Fitting a nanobody to a Nocardia DUF4286 family protein

How does a binder grip a surface where greasy side chains, charged groups and exposed backbone lie side by side? Covering the nonpolar parts pays, but each polar group taken from water needs a new partner. That is the problem a patch of helix, strand and loop on a DUF4286 family protein from Nocardia poses for a nanobody. All structures and binding effects here are computed, and none is measured.

The target: MAQRLLVFATPRAGAEEEYEKWYSEVHIPEMLEIPGVVSAEWHRLVRGGPDDESHLSVFVLAADAEATAVLGELRARSTDGRMTMSPAVDPTHTKITVYEAL

The starting nanobody: QWQLVESGGGLVQAGGSLRLSCTASGFTFSTYNMGWYRQTAGNEREWVAFISGNGRPQYADSVKGRFTISRDNAKNTVYLQMNSLKPEDTAVYYCAALRYPYGPDDTELYEYWGQGTPVTVSS

In silico complex, binder last:
Amino acid sequence: MAQRLLVFATPRAGAEEEYEKWYSEVHIPEMLEIPGVVSAEWHRLVRGGPDDESHLSVFVLAADAEATAVLGELRARSTDGRMTMSPAVDPTHTKITVYEAL
Amino acid sequence: QWQLVESGGGLVQAGGSLRLSCTASGFTFSTYNMGWYRQTAGNEREWVAFISGNGRPQYADSVKGRFTISRDNAKNTVYLQMNSLKPEDTAVYYCAALRYPYGPDDTELYEYWGQGTPVTVSS
């Protein structure tokens, strides 16, 4: 049972380059350090509507990992500084969802 | 009801120092990244510094070596020590509390903003 975290996000206006640099060089490596996170891919929206976010990242979890445990570790690392915050993040335009492979 | 209240702003000569404070209530302070932003007239807010719940700081390049962010979780307070001030540091300074958006907390907001404290650096 492989779960995936899908993160839909639009960075703060005018901060797209800063967001993309931080996401690829800092954020993805830090996410991959969380136990149970196996791989990551991230994407720019090429077709959608005004309600869709500009970026999507997909974090593949190990078959025996639970998304709730990974999210709990993410929160702990955010509190203790092992997750680096970027000023380009807009938390009001960030949505985390969990999908399971069929 | 939450609050973020900034203090410590004012008028200072170039080369001088100020210490800003921001006291929080109504949310779980220790789990938020705290930050300082600043804004000049006609411009968007500019990030200045962040500090994680357990005290790891980050700084904008424009203030590295001159500004120090710190926090006291027992007092629900974040500080910005501003040294070697320049006229270009003149701005309204805003305190912010930001939670990483991957957190599963349904009962608290992902961001809170203070009302701002003005800082003027005269040449």

Residues are numbered sequentially along each chain, not by an antibody scheme. Each trial alters the working design, meaning the best so far, and is compared with it.

What is the call on Q58V: keep, cut, or indifferent? Cut; predicted binding worsens greatly. The CDR2 glutamine hydrogen-bonds to the backbone of target M85. Valine is shorter and its side chain cannot make that bond, which may explain why the variant has no reliable modelled pose.

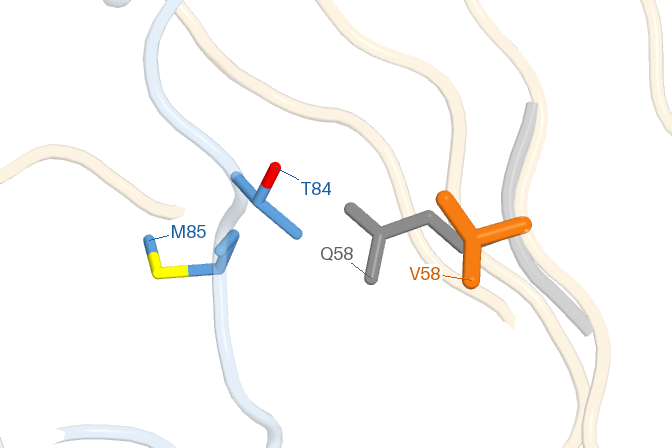
Q58V on the earlier pose near target T84 and M85, with the old side chain gray, the new one orange and the target's residues blue. Each close-up shows one of several predicted models, with close polar atoms joined by dashes; the text counts only contacts that most of the models share.

How does binding shift, if at all, with Y102G? It is predicted to shift far downward. This CDR3 tyrosine rests against target L74, and with glycine no dependable pose emerges. Removing the side chain probably both uncovers nonpolar surface and loosens the loop.

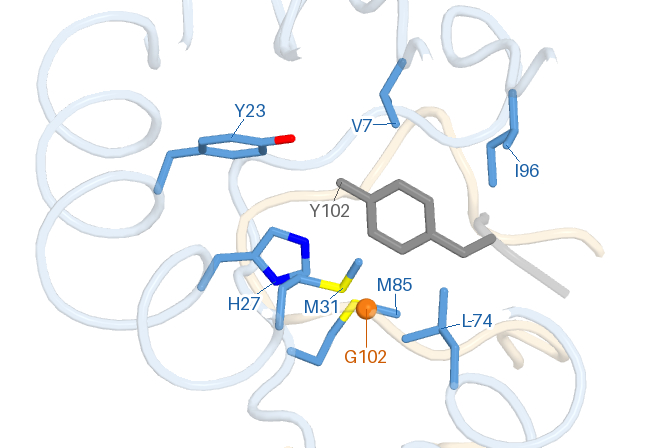
Y102G on the earlier pose, with target H27, L74 and I96.

Would N33Y be expected to raise or lower binding? Raise it, most likely, and Y33 joins the working design. The CDR1 asparagine only grazes target S78 and M85. Tyrosine presses against both and hydrogen-bonds to the backbone of target S78 and M83. A long ring with a polar tip seems to suit a spot offering both methionine and open backbone.

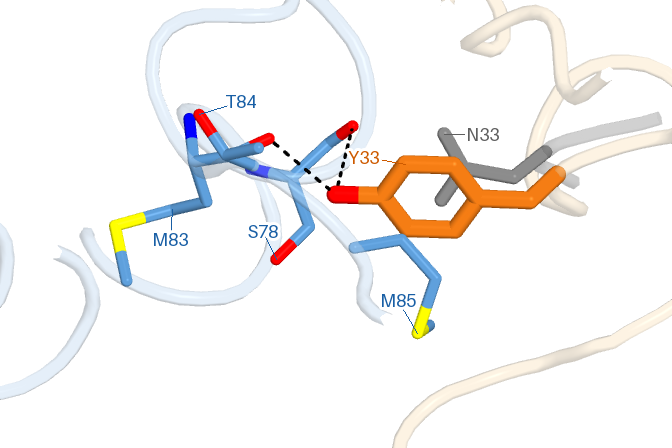
N33Y with target S78, M83, T84 and M85.

Is F50I likely to strengthen binding? No, it is predicted to weaken it sharply. The CDR2 phenylalanine spans target M85, S86 and P87, whereas isoleucine reaches only M85. Being hydrophobic is apparently not enough where a flat ring can cover more of the loop.

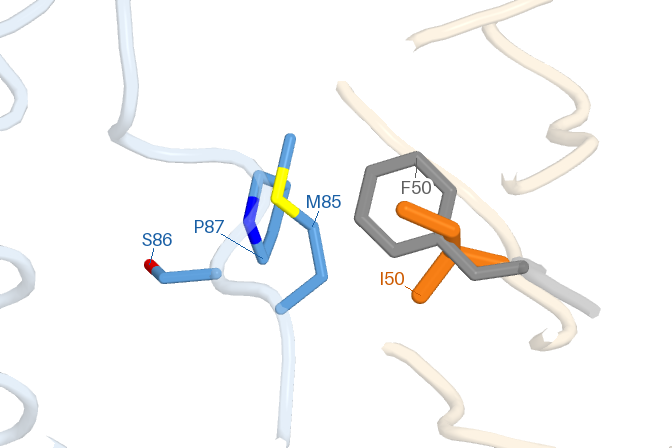
F50I with target M85, S86 and P87.

How does Y110I affect the thermodynamic favourability of binding? Computed favourability goes far down. The CDR3 tyrosine lies against target P91, and the isoleucine variant cannot be placed with confidence. Aromatic faces pair well with proline rings, an arrangement a branched chain probably cannot copy.

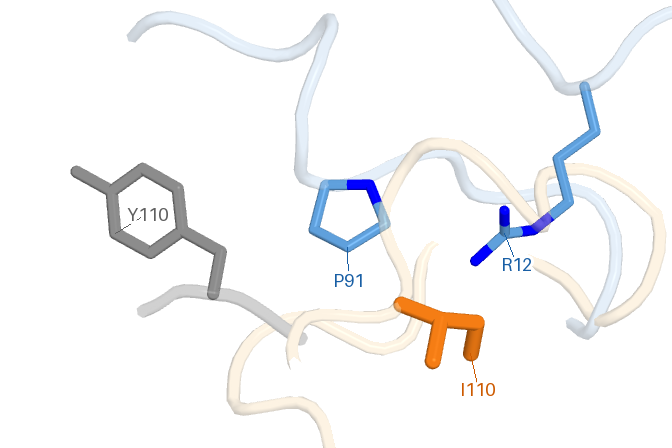
Y110I on the earlier pose, with target R12 and P91.

Keep, cut, or indifferent on Y102M? Indifferent; predicted binding is about flat, so tyrosine stays. In the working design, Y102 now hydrogen-bonds to target H27 and nestles among L71, L74 and I96. Methionine lies along target L74 and R75 instead. Set beside the glycine result, this suggests that nonpolar bulk near L74 matters more than the hydrogen bond.

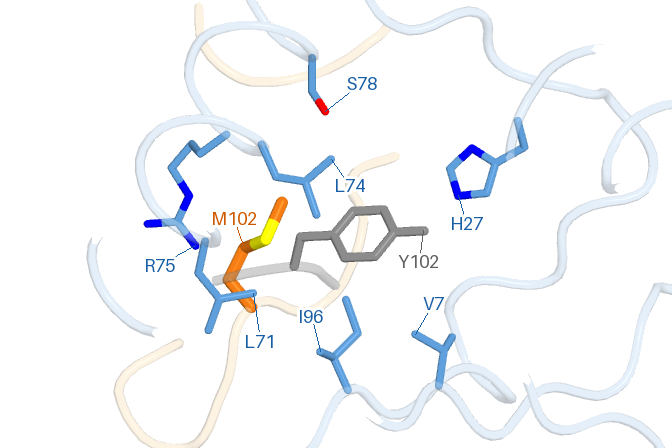
Y102M with target H27, L71, L74, R75 and I96.

Which way, if any, does F50L shift binding? Steeply downward, the prediction says. Like isoleucine, leucine keeps target M85 but gives up S86 and P87. Binder G53 also loses its backbone bond to target T79, and binder R56 its close fit against target G81, so the ring may help seat the rest of CDR2.

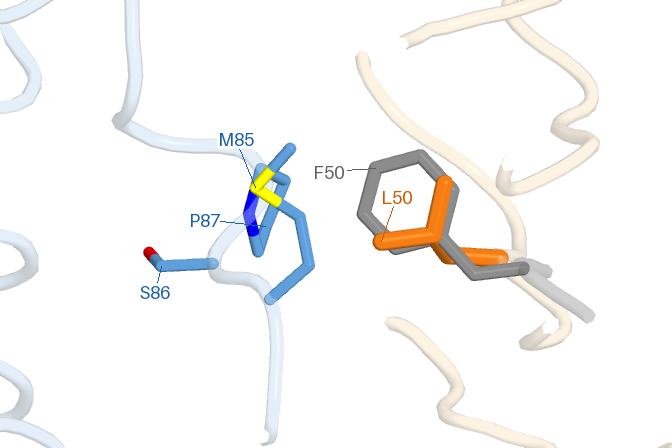
F50L with target M85, S86 and P87.

Relative to the working design, should Q58D raise or lower binding? It is expected to lower it. Aspartate loses the hydrogen bond to the target's M85 backbone and merely brushes T84. Like valine, it is shorter than glutamine and has no side-chain donor, which points to a need for the long amide.

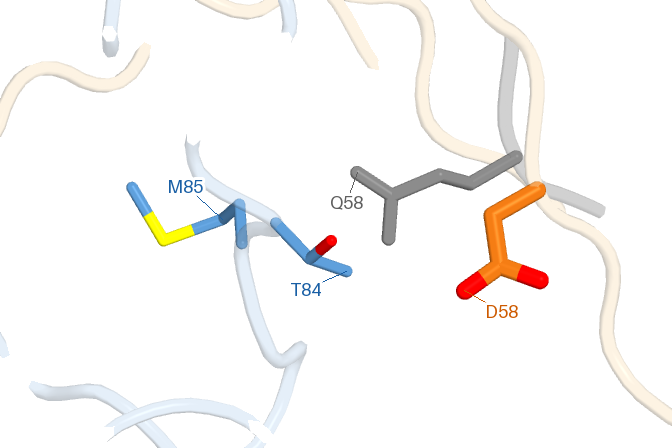
Q58D with target T84 and M85.

Is S52G likely to tighten binding? No, modelled binding weakens. The CDR2 serine only skims target S78 through G81, and glycine makes no lasting contact. Although binder Y100 gains target I96, binder N54 loses its backbone bond to target T79 and binder R56 no longer rests on target G81. Serine may work indirectly, holding its loop in shape.

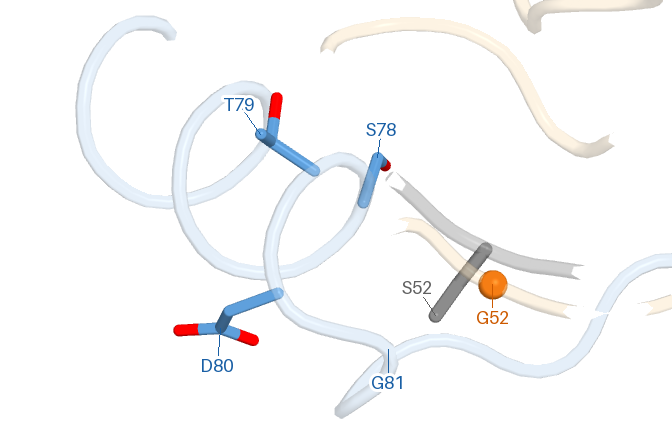
S52G with target S78, T79, D80 and G81.

What does R56N/Y102W do to the favourability of binding? It falls a long way in the prediction, and the nanobody adopts a different pose. In CDR2, R56 lies against target G81 and hydrogen-bonds to its backbone and to T84, while asparagine just grazes target R12. Tryptophan at binder position 102 meets target L74, R75 and I96 but loses H27 and L71. Neither change is tried alone, so the blame cannot be divided.

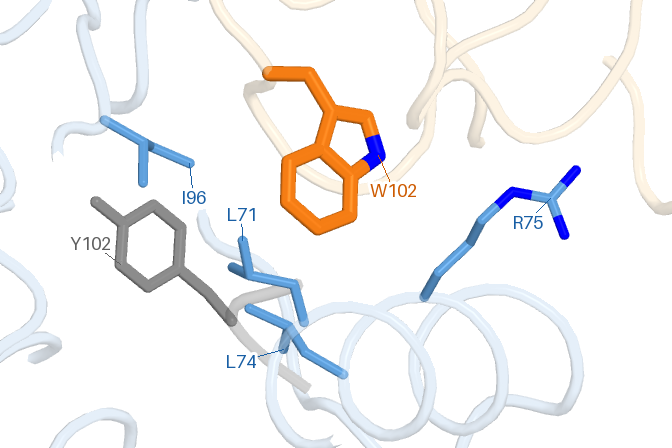
Y102W with target L71, L74, R75 and I96, the old binder laid onto the new pose.

What is the verdict on Y110V: keep, cut, or indifferent? Cut; computed binding is much worse. The ring that meets target P91 is gone, and no trustworthy pose is found. Valine echoes isoleucine, supporting the inference that this proline calls for a broad aromatic partner.

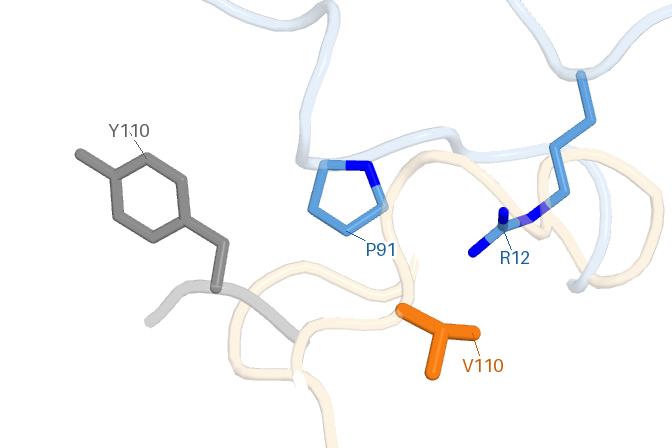
Y110V on the earlier pose, with target R12 and P91.

Does binding shift with Y33S? It is predicted to shift downward. Serine retains a faint touch on target S78, but loses tyrosine's contact with M85 and its bonds to the S78 and M83 backbone. A hydroxyl seems of little use without the ring that carries it to the target.

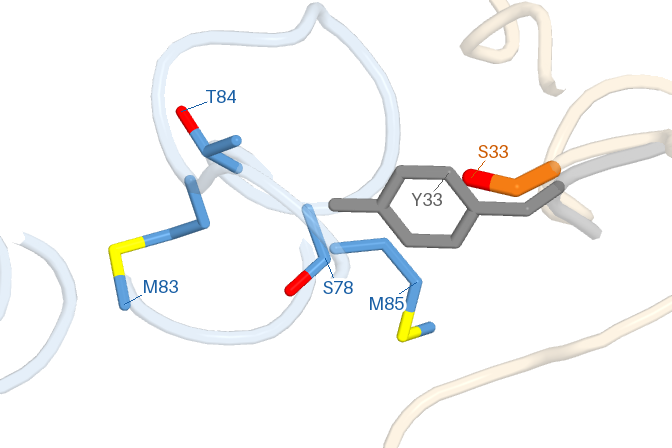
Y33S with target S78, M83, T84 and M85.

Would S52E/G53Y be expected to raise or lower binding? Lower it, most likely by a lot. Glutamate, like serine, makes only glancing contacts, while tyrosine leans on target S78 and T79 in place of glycine's backbone bond to T79. The pose shifts, binder N54 loses its bonds to target T79 and D80, and binder Y33 its snug fit on target S78. This turn probably lacks room for the combined bulk.

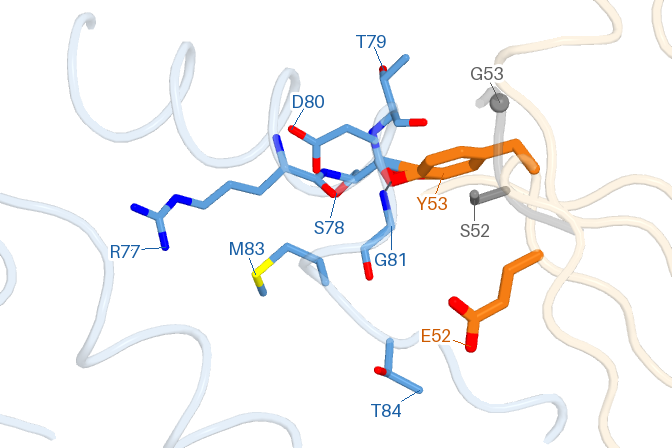
S52E/G53Y with target S78, T79, G81, M83 and T84.

Is P101N likely to strengthen binding? No, the expectation is far weaker binding. This CDR3 proline sits against target P91 and T94, and the asparagine variant yields no convincing pose. Proline offers a compact nonpolar surface and a stiff backbone, and losing either could be the cause.

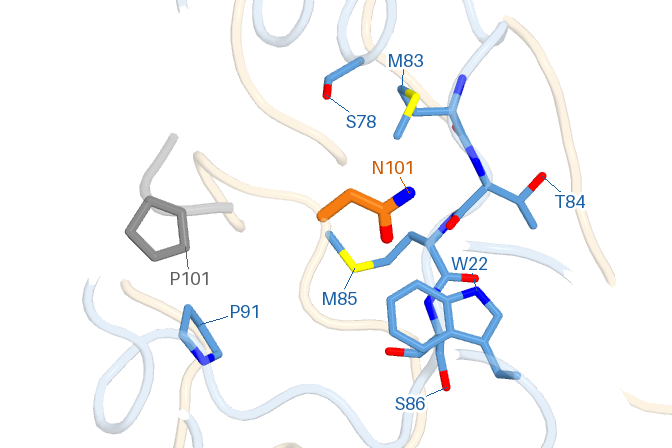
P101N on the earlier pose, with target W22, M85 and P91.

How is the favourability of binding affected by G103D? It is computed to go up, and D103 enters the working design. Both residues at this CDR3 position only brush target R75, and binder Y102 loses contact with target I96, so the contacts do not explain the gain. A loose attraction between the acid and the arginine is plausible.

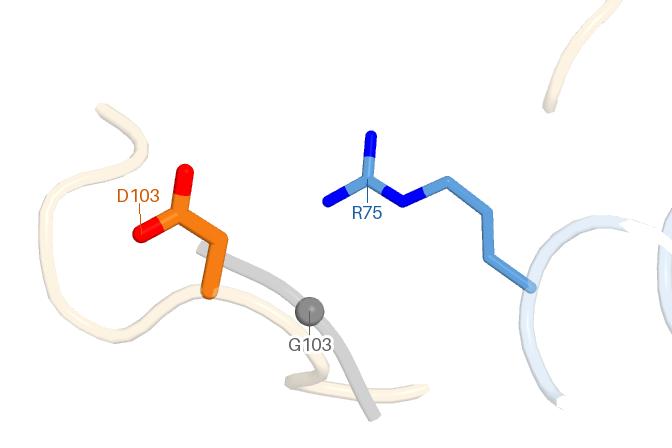
G103D with target R75.

Is Y33N one to keep, one to cut, or indifferent? One to cut; predicted binding worsens. Asparagine does meet target M85, as binder L98 now does too, but the bonds to the target's S78 and M83 backbone vanish. The reversal suggests that tyrosine's reach still matters with D103 present.

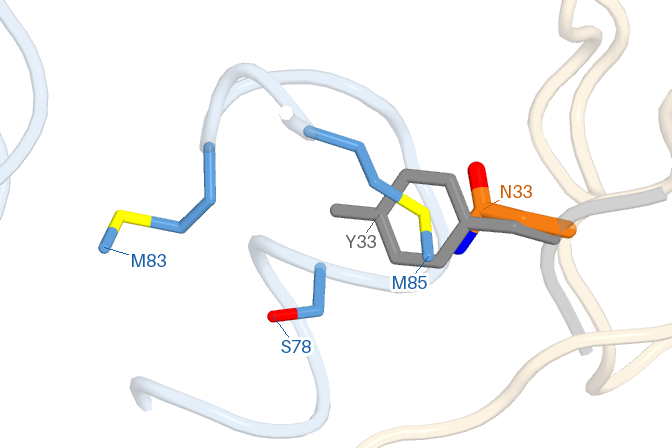
Y33N with target S78, M83 and M85.

How does binding move, if at all, with N54G/D103E? It moves upward in the prediction, and both changes are carried forward. Glycine keeps the backbone bond to target T79 while shedding asparagine's contacts with target D80. Glutamate, like aspartate, hardly reaches target R75. Glycine may relax the CDR2 turn, or the longer acid may place its charge better, but this trial cannot separate them.

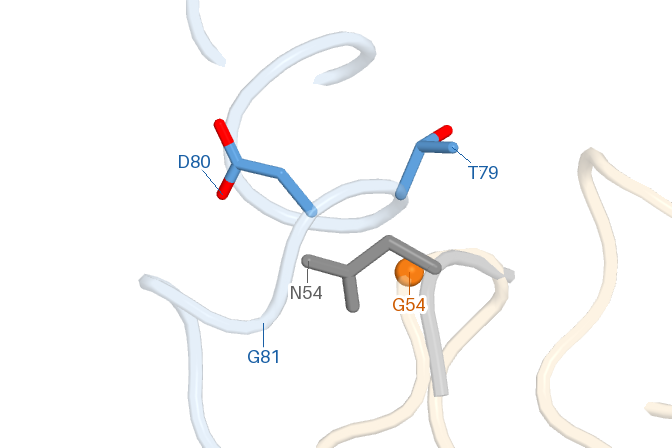
N54G with target T79, D80 and G81.

Should R99F raise or lower binding? It is expected to lower it severely. This CDR3 arginine sits near the like charge of target R75, so replacing it looks like relief. Phenylalanine touches target R75 and P91 lightly, while binder Y100 and Y102 gain contact with target T94 and S78, respectively. These contacts leave the loss unexplained, though arginine may support the loop's shape.

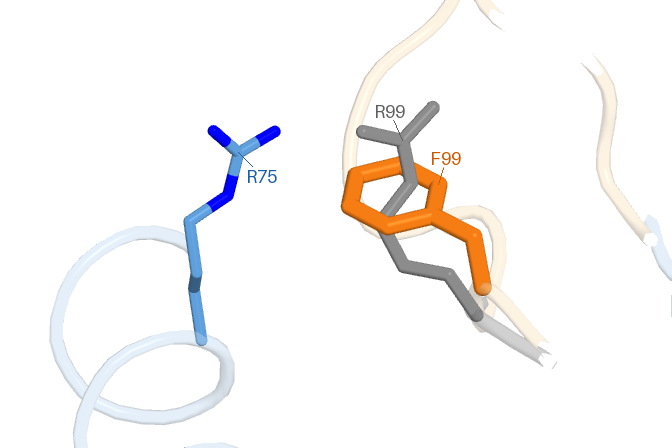
R99F with target R75.

Is S52G/G53Y likely to improve binding? No, it is modelled as much weaker. Glycine gives up serine's light contacts, and tyrosine rests on target T79 without the backbone bond. Binder R56 also loses its hold on target G81 and T84. S52G alone is less costly in an earlier working design, so the tyrosine may add harm, although it is never tried by itself.

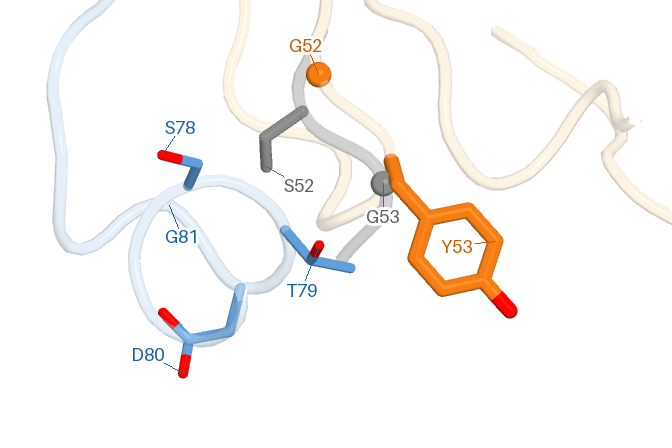
S52G/G53Y with target S78, T79, D80 and G81.

The best design overall carries N33Y/N54G/G103E relative to the start. It is predicted to bind far better, with a confidently modelled interface.

Its sequence: QWQLVESGGGLVQAGGSLRLSCTASGFTFSTYYMGWYRQTAGNEREWVAFISGGGRPQYADSVKGRFTISRDNAKNTVYLQMNSLKPEDTAVYYCAALRYPYEPDDTELYEYWGQGTPVTVSS

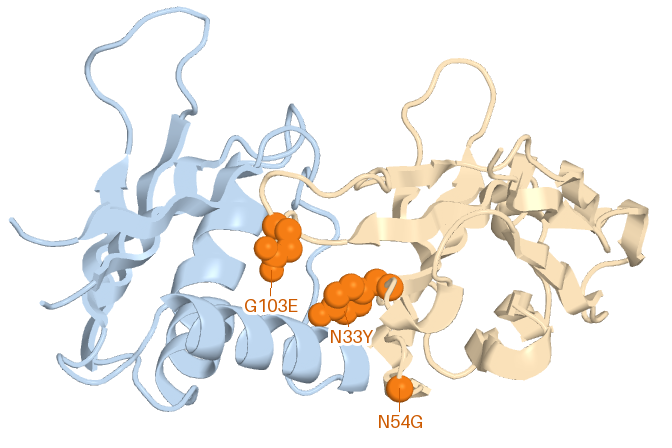
The final complex, target pale blue and binder pale orange, with the side chains that differ from the start as orange spheres.

What, then, does this target want from a binder? The predictions favor aromatic rings over its exposed methionine and prolines: binder Y33 on target M85, binder F50 across target M85 to P87, and binder Y110 on target P91. They also favor side chains long enough to hydrogen-bond to the target's backbone, as binder Y33, R56 and Q58 do, and a compact CDR2 turn of S52, G53 and G54 that lets backbone meet backbone at target T79.

In CDR3, they favor keeping R99 and P101, with tyrosine or methionine at 102 against target L74 and an acid at 103 near target R75. Binder W47 on target P87 and the salt bridge from binder E111 to target R12 appear in both the starting and final designs, but their worth is untested. The predictions argue against trading the rings at 50 and 110 for branched chains, shortening the side chains that reach the target's backbone, crowding the CDR2 turn, and removing a charge merely because a like charge lies nearby.